Student: The target is a phage tail assembly protein from Burkholderiales: MTKATFPTTEVGRLVYGIEHDGQMHFDFEVRLPTVADNIAALEEVGSSSGMRVTTAMLVSSIVRLGAIPQEQITYEFLATGLVDEDFDVLTAAQDRLKKKRKDWSESLSTTGAPSSSSDATDTPNPASAA

The starting minibinder is: DYYYSFYDLFNMTRRLARKARDKGRIDILNAFYELLQMLDDAGGDQEIYRKIYERAMELKELI

Predicted structure:
Amino acid sequence: MTKATFPTTEVGRLVYGIEHDGQMHFDFEVRLPTVADNIAALEEVGSSSGMRVTTAMLVSSIVRLGAIPQEQITYEFLATGLVDEDFDVLTAAQDRLKKKRKDWSESLSTTGAPSSSSDATDTPNPASAA
Amino acid sequence: DYYYSFYDLFNMTRRLARKARDKGRIDILNAFYELLQMLDDAGGDQEIYRKIYERAMELKELI
């Protein structure tokens, strides 16, 4: 059994940056959103707007955003301060992470592990221009 | 069978829309915005998601 040593985050840099307490922040680290993030997003913003749900899920998946304290990286902070193009920069980083995770998982399958027991390993990656 | 995550499909479609905007292809941009509305209206229906994905790929080739 392989210990979970796969890539869990992806780093990047915002194009326009986001302001916090008079400072501009650009560097970030994101993880993939989880089922729990999806549930929490629905509870926080409801189910009526895909943009609101995806924003809440993205916010929950930010591991680090510059030097901004984690507790201040909130839905309202991102929704009001993040330039629209930088939203796409963050989600593109998640797509790079998804590809790395998929490649890592496939390398385990080529070592003789049965791959037929996983239903979701080949989900399309819409952001990678699949 | 494919499974289409709402999060992934929404974000892919949104990024393709931005590419169309950046290239001045407003006709294609508007088509992507219609796909985002269809996503919101689909209620998780995987067949509708598949059609959205396929249409998004067609539009991508026209950018």

All structures and binding outcomes here are computed, not measured.

The first trial mutates the binder: Y to Q at position 3, Y to R at position 7 and M to V at position 12. Y3 has no steady contact, Y7 sits against target P33, T54 and M57 and hydrogen-bonds to Q94, and M12 touches target P126. Is predicted binding up, down or flat?

Tutor: Down, with no reliable pose. Charged arginine may suit the tyrosine's partly nonpolar site poorly, though three mutations share this result. The start remains the working design.

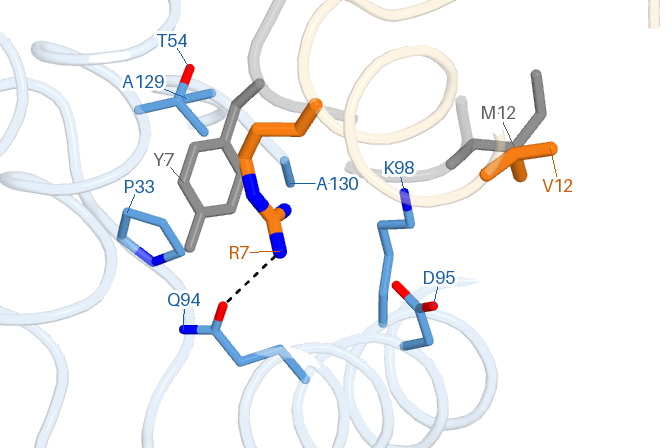
Y to R at position 7 and M to V at position 12, with old side chains gray, new ones orange and target residues, including P33, T54 and Q94, blue. Throughout, dashed lines are the polar contacts of just the one model drawn; the description keeps to bonds found in a majority of the models.

Student: Next come Y to I at position 7, D to W at position 8 and R to I at position 15. Y7 touches target T54 and M57, while D8 and R15 form salt bridges with target K98 and D95, respectively. Does this reduce predicted binding?

Tutor: Yes, greatly, and the binder's placement is uncertain. Hydrophobic side chains cannot supply those salt bridges, which probably contributes.

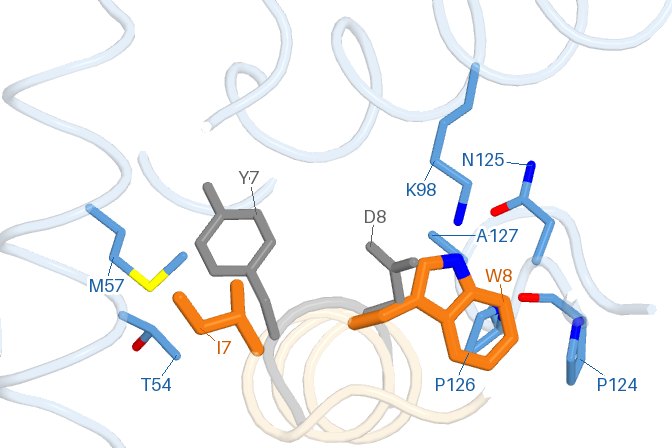
Y to I at position 7 and D to W at position 8, overlaid on the earlier pose near target T54, M57 and K98.

Student: Take D to E at position 8, L to Y at position 9 and R to T at position 15. D8 pairs with target K98, L9 touches target P126, and R15 meets target D88, T91, A92 and D95. How does this compare with the working design?

Tutor: It is predicted to fare far worse, without a clear pose. Glutamate keeps the charge, but threonine lacks arginine's charge and reach, one plausible cause.

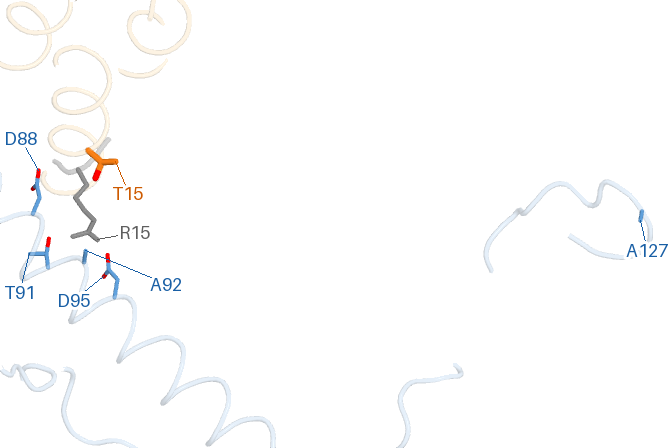
R to T at position 15, near target D88, T91 and D95.

Student: What about Y to H at position 3, Y to Q at position 7 and R to N at position 14? Y3 lacks a steady partner, Y7 hydrogen-bonds to target Q94, and R14 bridges to target D84 and D88. Up, down or flat?

Tutor: Sharply down in the prediction, with no dependable pose. Both new amides can hydrogen-bond, but presumably cannot replace a ring and a positive charge.

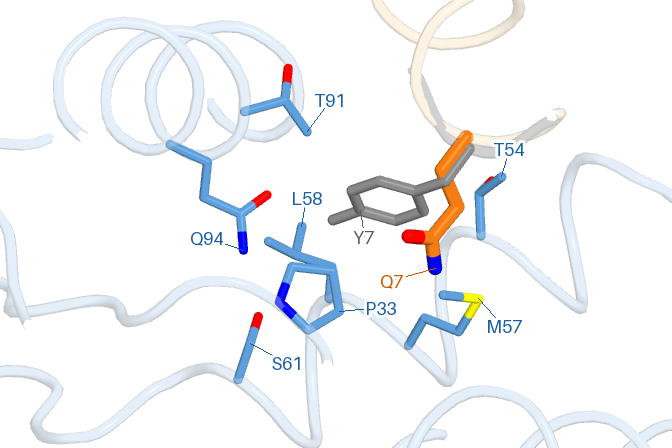
Y to Q at position 7, overlaid on the earlier pose near target P33, M57 and Q94.

Student: Now Y to M at position 4, F to M at position 10 and K to L at position 60. Only F10 makes steady contact, with target G50, M51 and T54. Does modelled binding weaken?

Tutor: Yes, by a lot, and no pose is convincing. Flexible methionine may cover that patch less well than a flat ring, though its effect is not isolated.

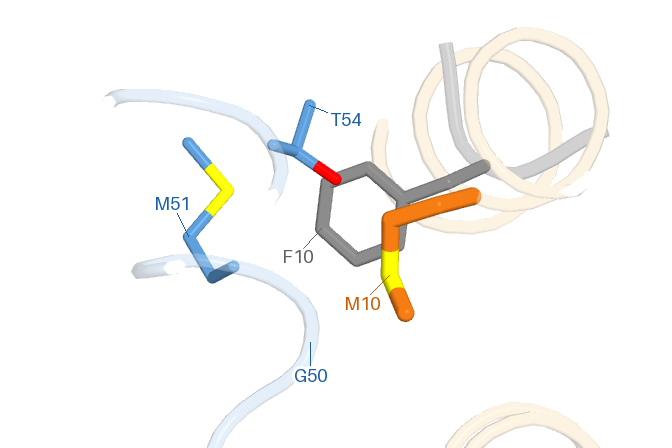
F to M at position 10, near target G50, M51 and T54.

Student: How does the binder fare with F to Y at position 10, E to S at position 34 and E to K at position 61? F10 covers that same patch, and neither glutamate has a steady target contact.

Tutor: It is predicted to fare better, and all three mutations enter the working design. Y10 keeps the ring's contacts and adds a hydrogen bond to the backbone of target M51, a likely source of the gain.

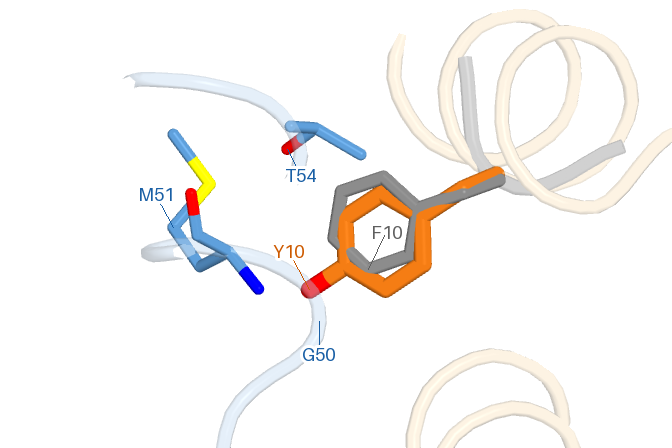
F to Y at position 10, near target G50, M51 and T54.

Student: Next are R to F at position 15, R to E at position 18 and K to S at position 60. R15 hydrogen-bonds to target T91, R18 meets target E85 and D88, and K60 touches target T123. Which way does predicted binding move?

Tutor: Far down, leaving the pose unresolved. Removing two arginines and putting glutamate beside the target's acidic residues probably trades attraction for repulsion.

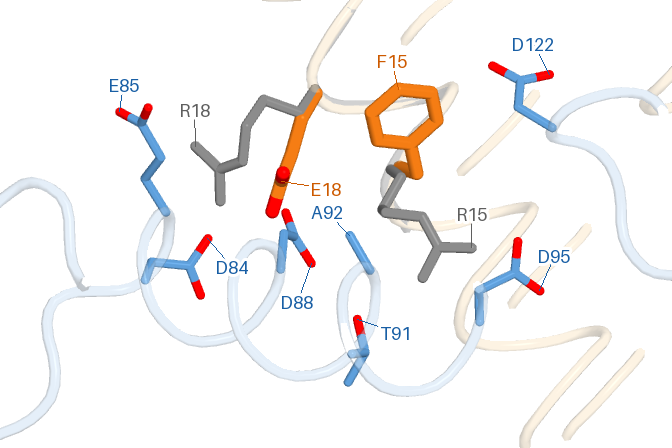
R to F at position 15 and R to E at position 18, overlaid on the earlier pose near target E85, D88 and T91.

Student: Consider L to Y at position 9, M to Q at position 12 and Y to T at position 53. L9 now has no steady contact, M12 touches target T123 and P124, and Y53 grazes that proline. Is binding reduced?

Tutor: Yes, in the prediction. None of the new residues makes steady contact, the binder shifts, and its D8 stops packing against target K98. Losing the methionine and tyrosine contacts may unsettle the fit.

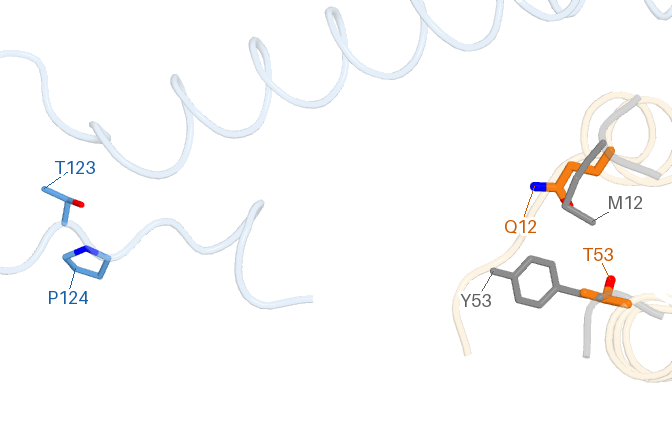
Y to T at position 53 and M to Q at position 12, near target T123 and P124.

Student: How do Y to A at position 4, D to P at position 8 and M to E at position 12 fare? Y4 now touches target P126, D8 pairs with target K98, and M12 meets target T123 and P124.

Tutor: Far worse, as computed, with no trustworthy pose. Proline removes a charge and may distort the binder's first helix, which supplies most of the interface.

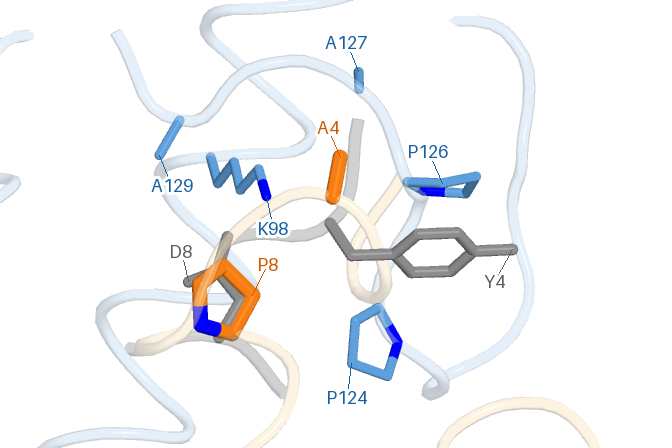
D to P at position 8 and Y to A at position 4, overlaid on the earlier pose near target K98 and P126.

Student: Then Y to F at position 10, K to E at position 60 and I to L at position 63. Y10 hydrogen-bonds to target M51, K60 touches target T123, and I63 has no steady partner. Up, down or flat?

Tutor: Predicted binding is down. F10 keeps the packing without the hydrogen bond, E60 only brushes target T123, and binder F6 loses target T54. This suggests the hydroxyl matters.

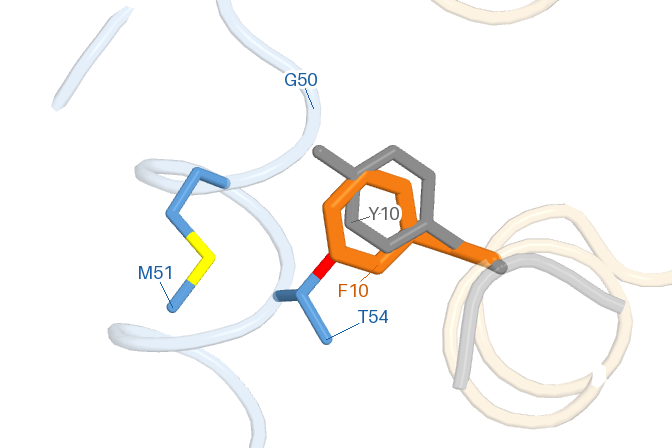
Y to F at position 10, near target G50, M51 and T54.

Student: Do D to S at position 1, N to P at position 11 and R to K at position 25 reduce predicted binding? Only N11 has a steady contact, with target T91.

Tutor: Yes. P11 touches target T54 and T91, and binder R15 gains contacts with target T91 and D95. However, binder F6 and Y7 lose packing with target T54 and Q94, respectively, and Y10 loses its hydrogen bond. Proline may disturb the helix that aligns these rings.

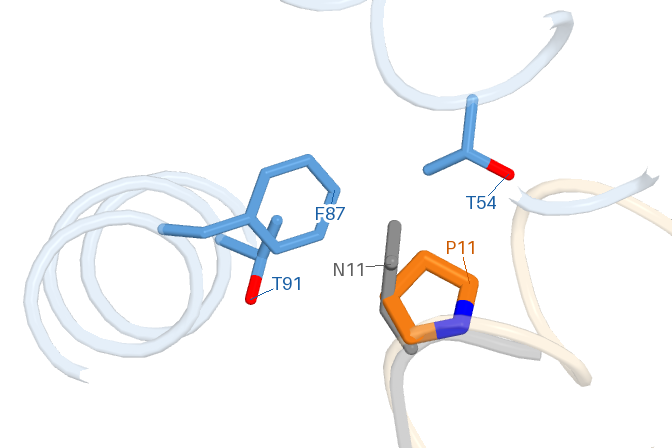
N to P at position 11, near target T54, F87 and T91.

Student: What of K to A at position 23, L to A at position 29 and I to V at position 52? None steadily touches the target. How does this variant compare?

Tutor: It is predicted to fare far better and becomes the working design. The pose shifts, yet the new residues make no steady target contact either. Smaller side chains might let the helices settle differently, but the contacts do not explain the gain.

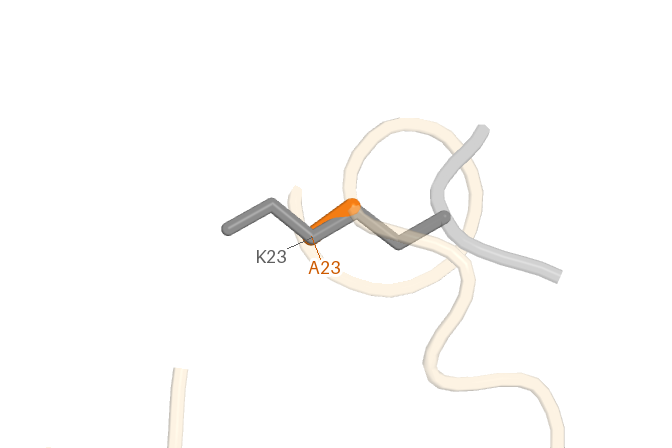
K to A at position 23, with no target residue close enough to draw.

Student: Now Y to F at position 10, D to N at position 40 and K to R at position 51. Y10 and D40 hydrogen-bond to the target backbone at M51 and G50, respectively, while binder K51 has no steady contact. Up, down or flat?

Tutor: Down, by prediction, with a shifted pose. N40 keeps its bond, whereas F10 loses both the hydrogen bond and the contact with target G50. The missing hydroxyl is again a likely cause.

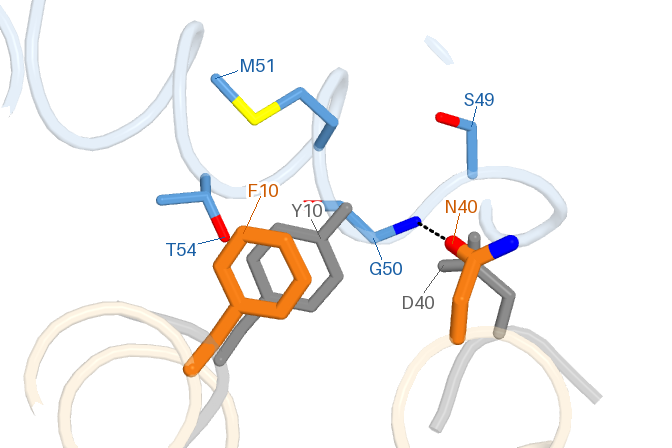
Y to F at position 10 and D to N at position 40, near target G50, M51 and T54.

Student: Take D to G at position 8, Y to A at position 10 and D to E at position 40. D8 pairs with target K98, and the other two make those backbone bonds. Does expected binding fall?

Tutor: Yes, steeply, and no clear pose emerges. Losing a salt bridge and a ring probably hurts, and glycine may loosen the helix.

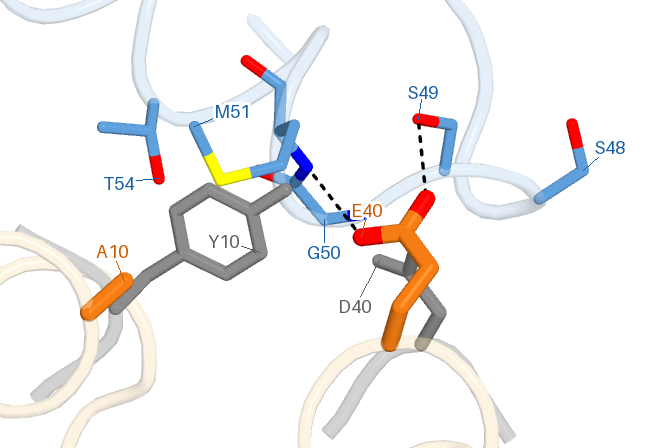
D to E at position 40 and Y to A at position 10, near target G50, M51 and T54.

Student: How do Y to F at position 2, R to F at position 14 and Y to F at position 53 fare? Neither tyrosine makes steady contact, but R14 lies against target M51 and F87 and bridges to D84 and D88.

Tutor: Far worse in the prediction, with placement uncertain. Phenylalanine might mimic arginine's nonpolar packing but cannot form salt bridges, probably the main loss.

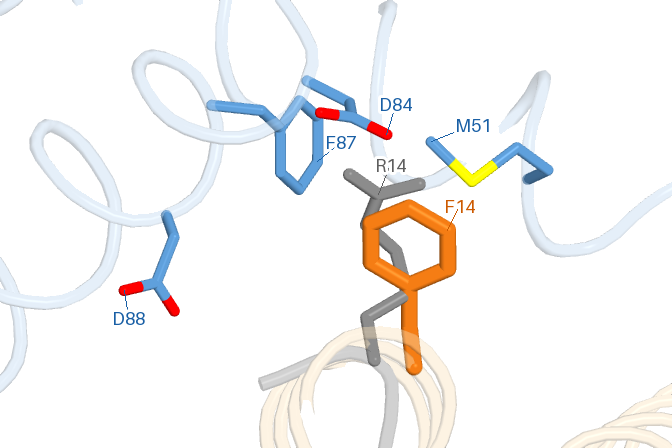
R to F at position 14, near target M51, D84, F87 and D88.

Student: Next are F to T at position 6, Y to T at position 7 and N to K at position 11. F6 touches target G50 and T54, Y7 meets target P33, T54, M57 and Q94, and N11 touches target T91. Where does predicted binding go?

Tutor: Far down, without a reliable pose. Threonines are probably too small to replace the rings, and they favor helices only weakly.

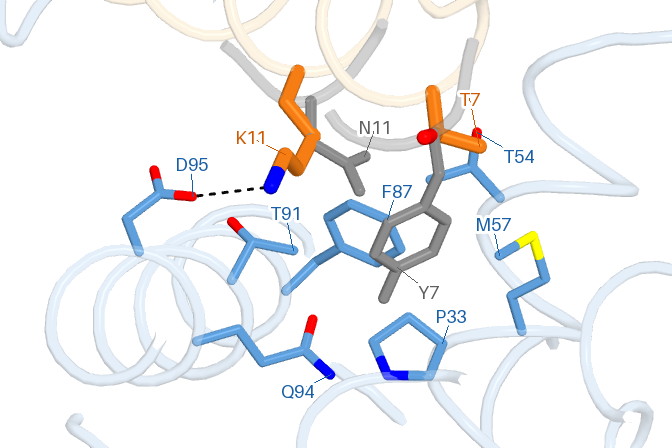
Y to T at position 7 and N to K at position 11, near target M57, T91 and Q94.

Student: Do F to A at position 6, R to I at position 14 and R to I at position 15 reduce binding? F6 rests on target G50 and T54, R14 pairs with target D84 and D88, and R15 hydrogen-bonds to target T91.

Tutor: Yes, the predicted loss is large and the pose unresolved. Isoleucines likely leave those polar groups without partners, while alanine offers little packing.

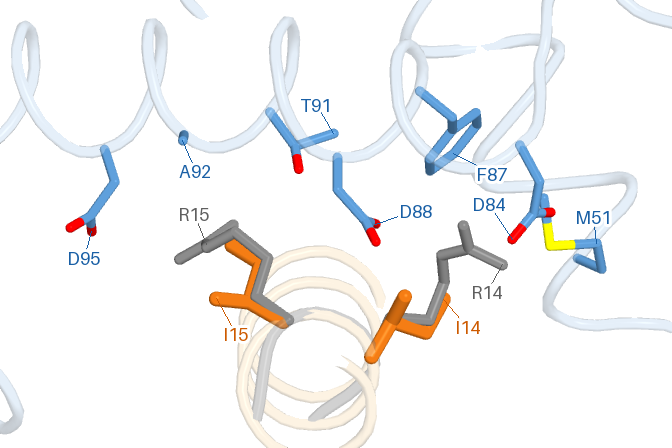
R to I at position 15 and R to I at position 14, overlaid on the earlier pose near target D84, D88 and T91.

Student: Which design is best overall?

Tutor: The one from trial 12, which also carries trial 6's mutations and is predicted to bind far better than the start: DYYYSFYDLYNMTRRLARKARDAGRIDIANAFYSLLQMLDDAGGDQEIYRKVYERAMELKKLI

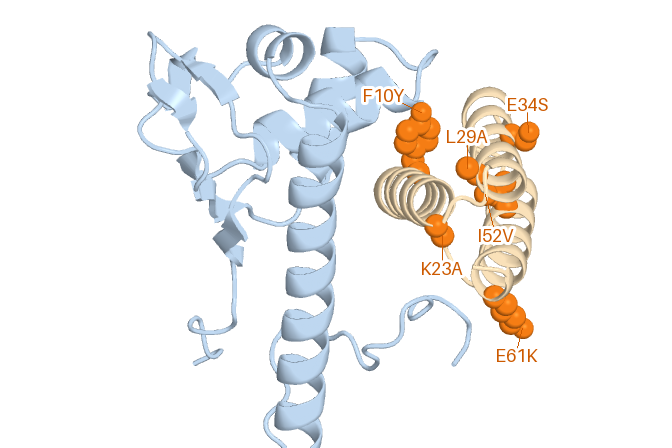
The whole final complex, with the target pale blue, the binder pale orange and side chains that differ from the start as orange spheres.

Student: What does this target want from a binder?

Tutor: The predictions favor a helix offering both rings and positive charges. Binder F6, Y7 and Y10 cover the patch around target T54, with the tyrosines hydrogen-bonding to target Q94 and the M51 backbone. Binder R14, R15 and R18 face the acidic stretch around target D84, E85 and D88. Short polar side chains complete the interface, with binder D8, N11 and D40 meeting target K98, T91 and G50, respectively.

Smaller residues away from the interface, at positions 23, 29 and 52, are favored as a set. Because mutations come in groups, individual roles remain inferences, but the predictions argue against removing the rings or Y10's hydroxyl, replacing the interface arginines with neutral or acidic residues, and putting proline in the binding helix.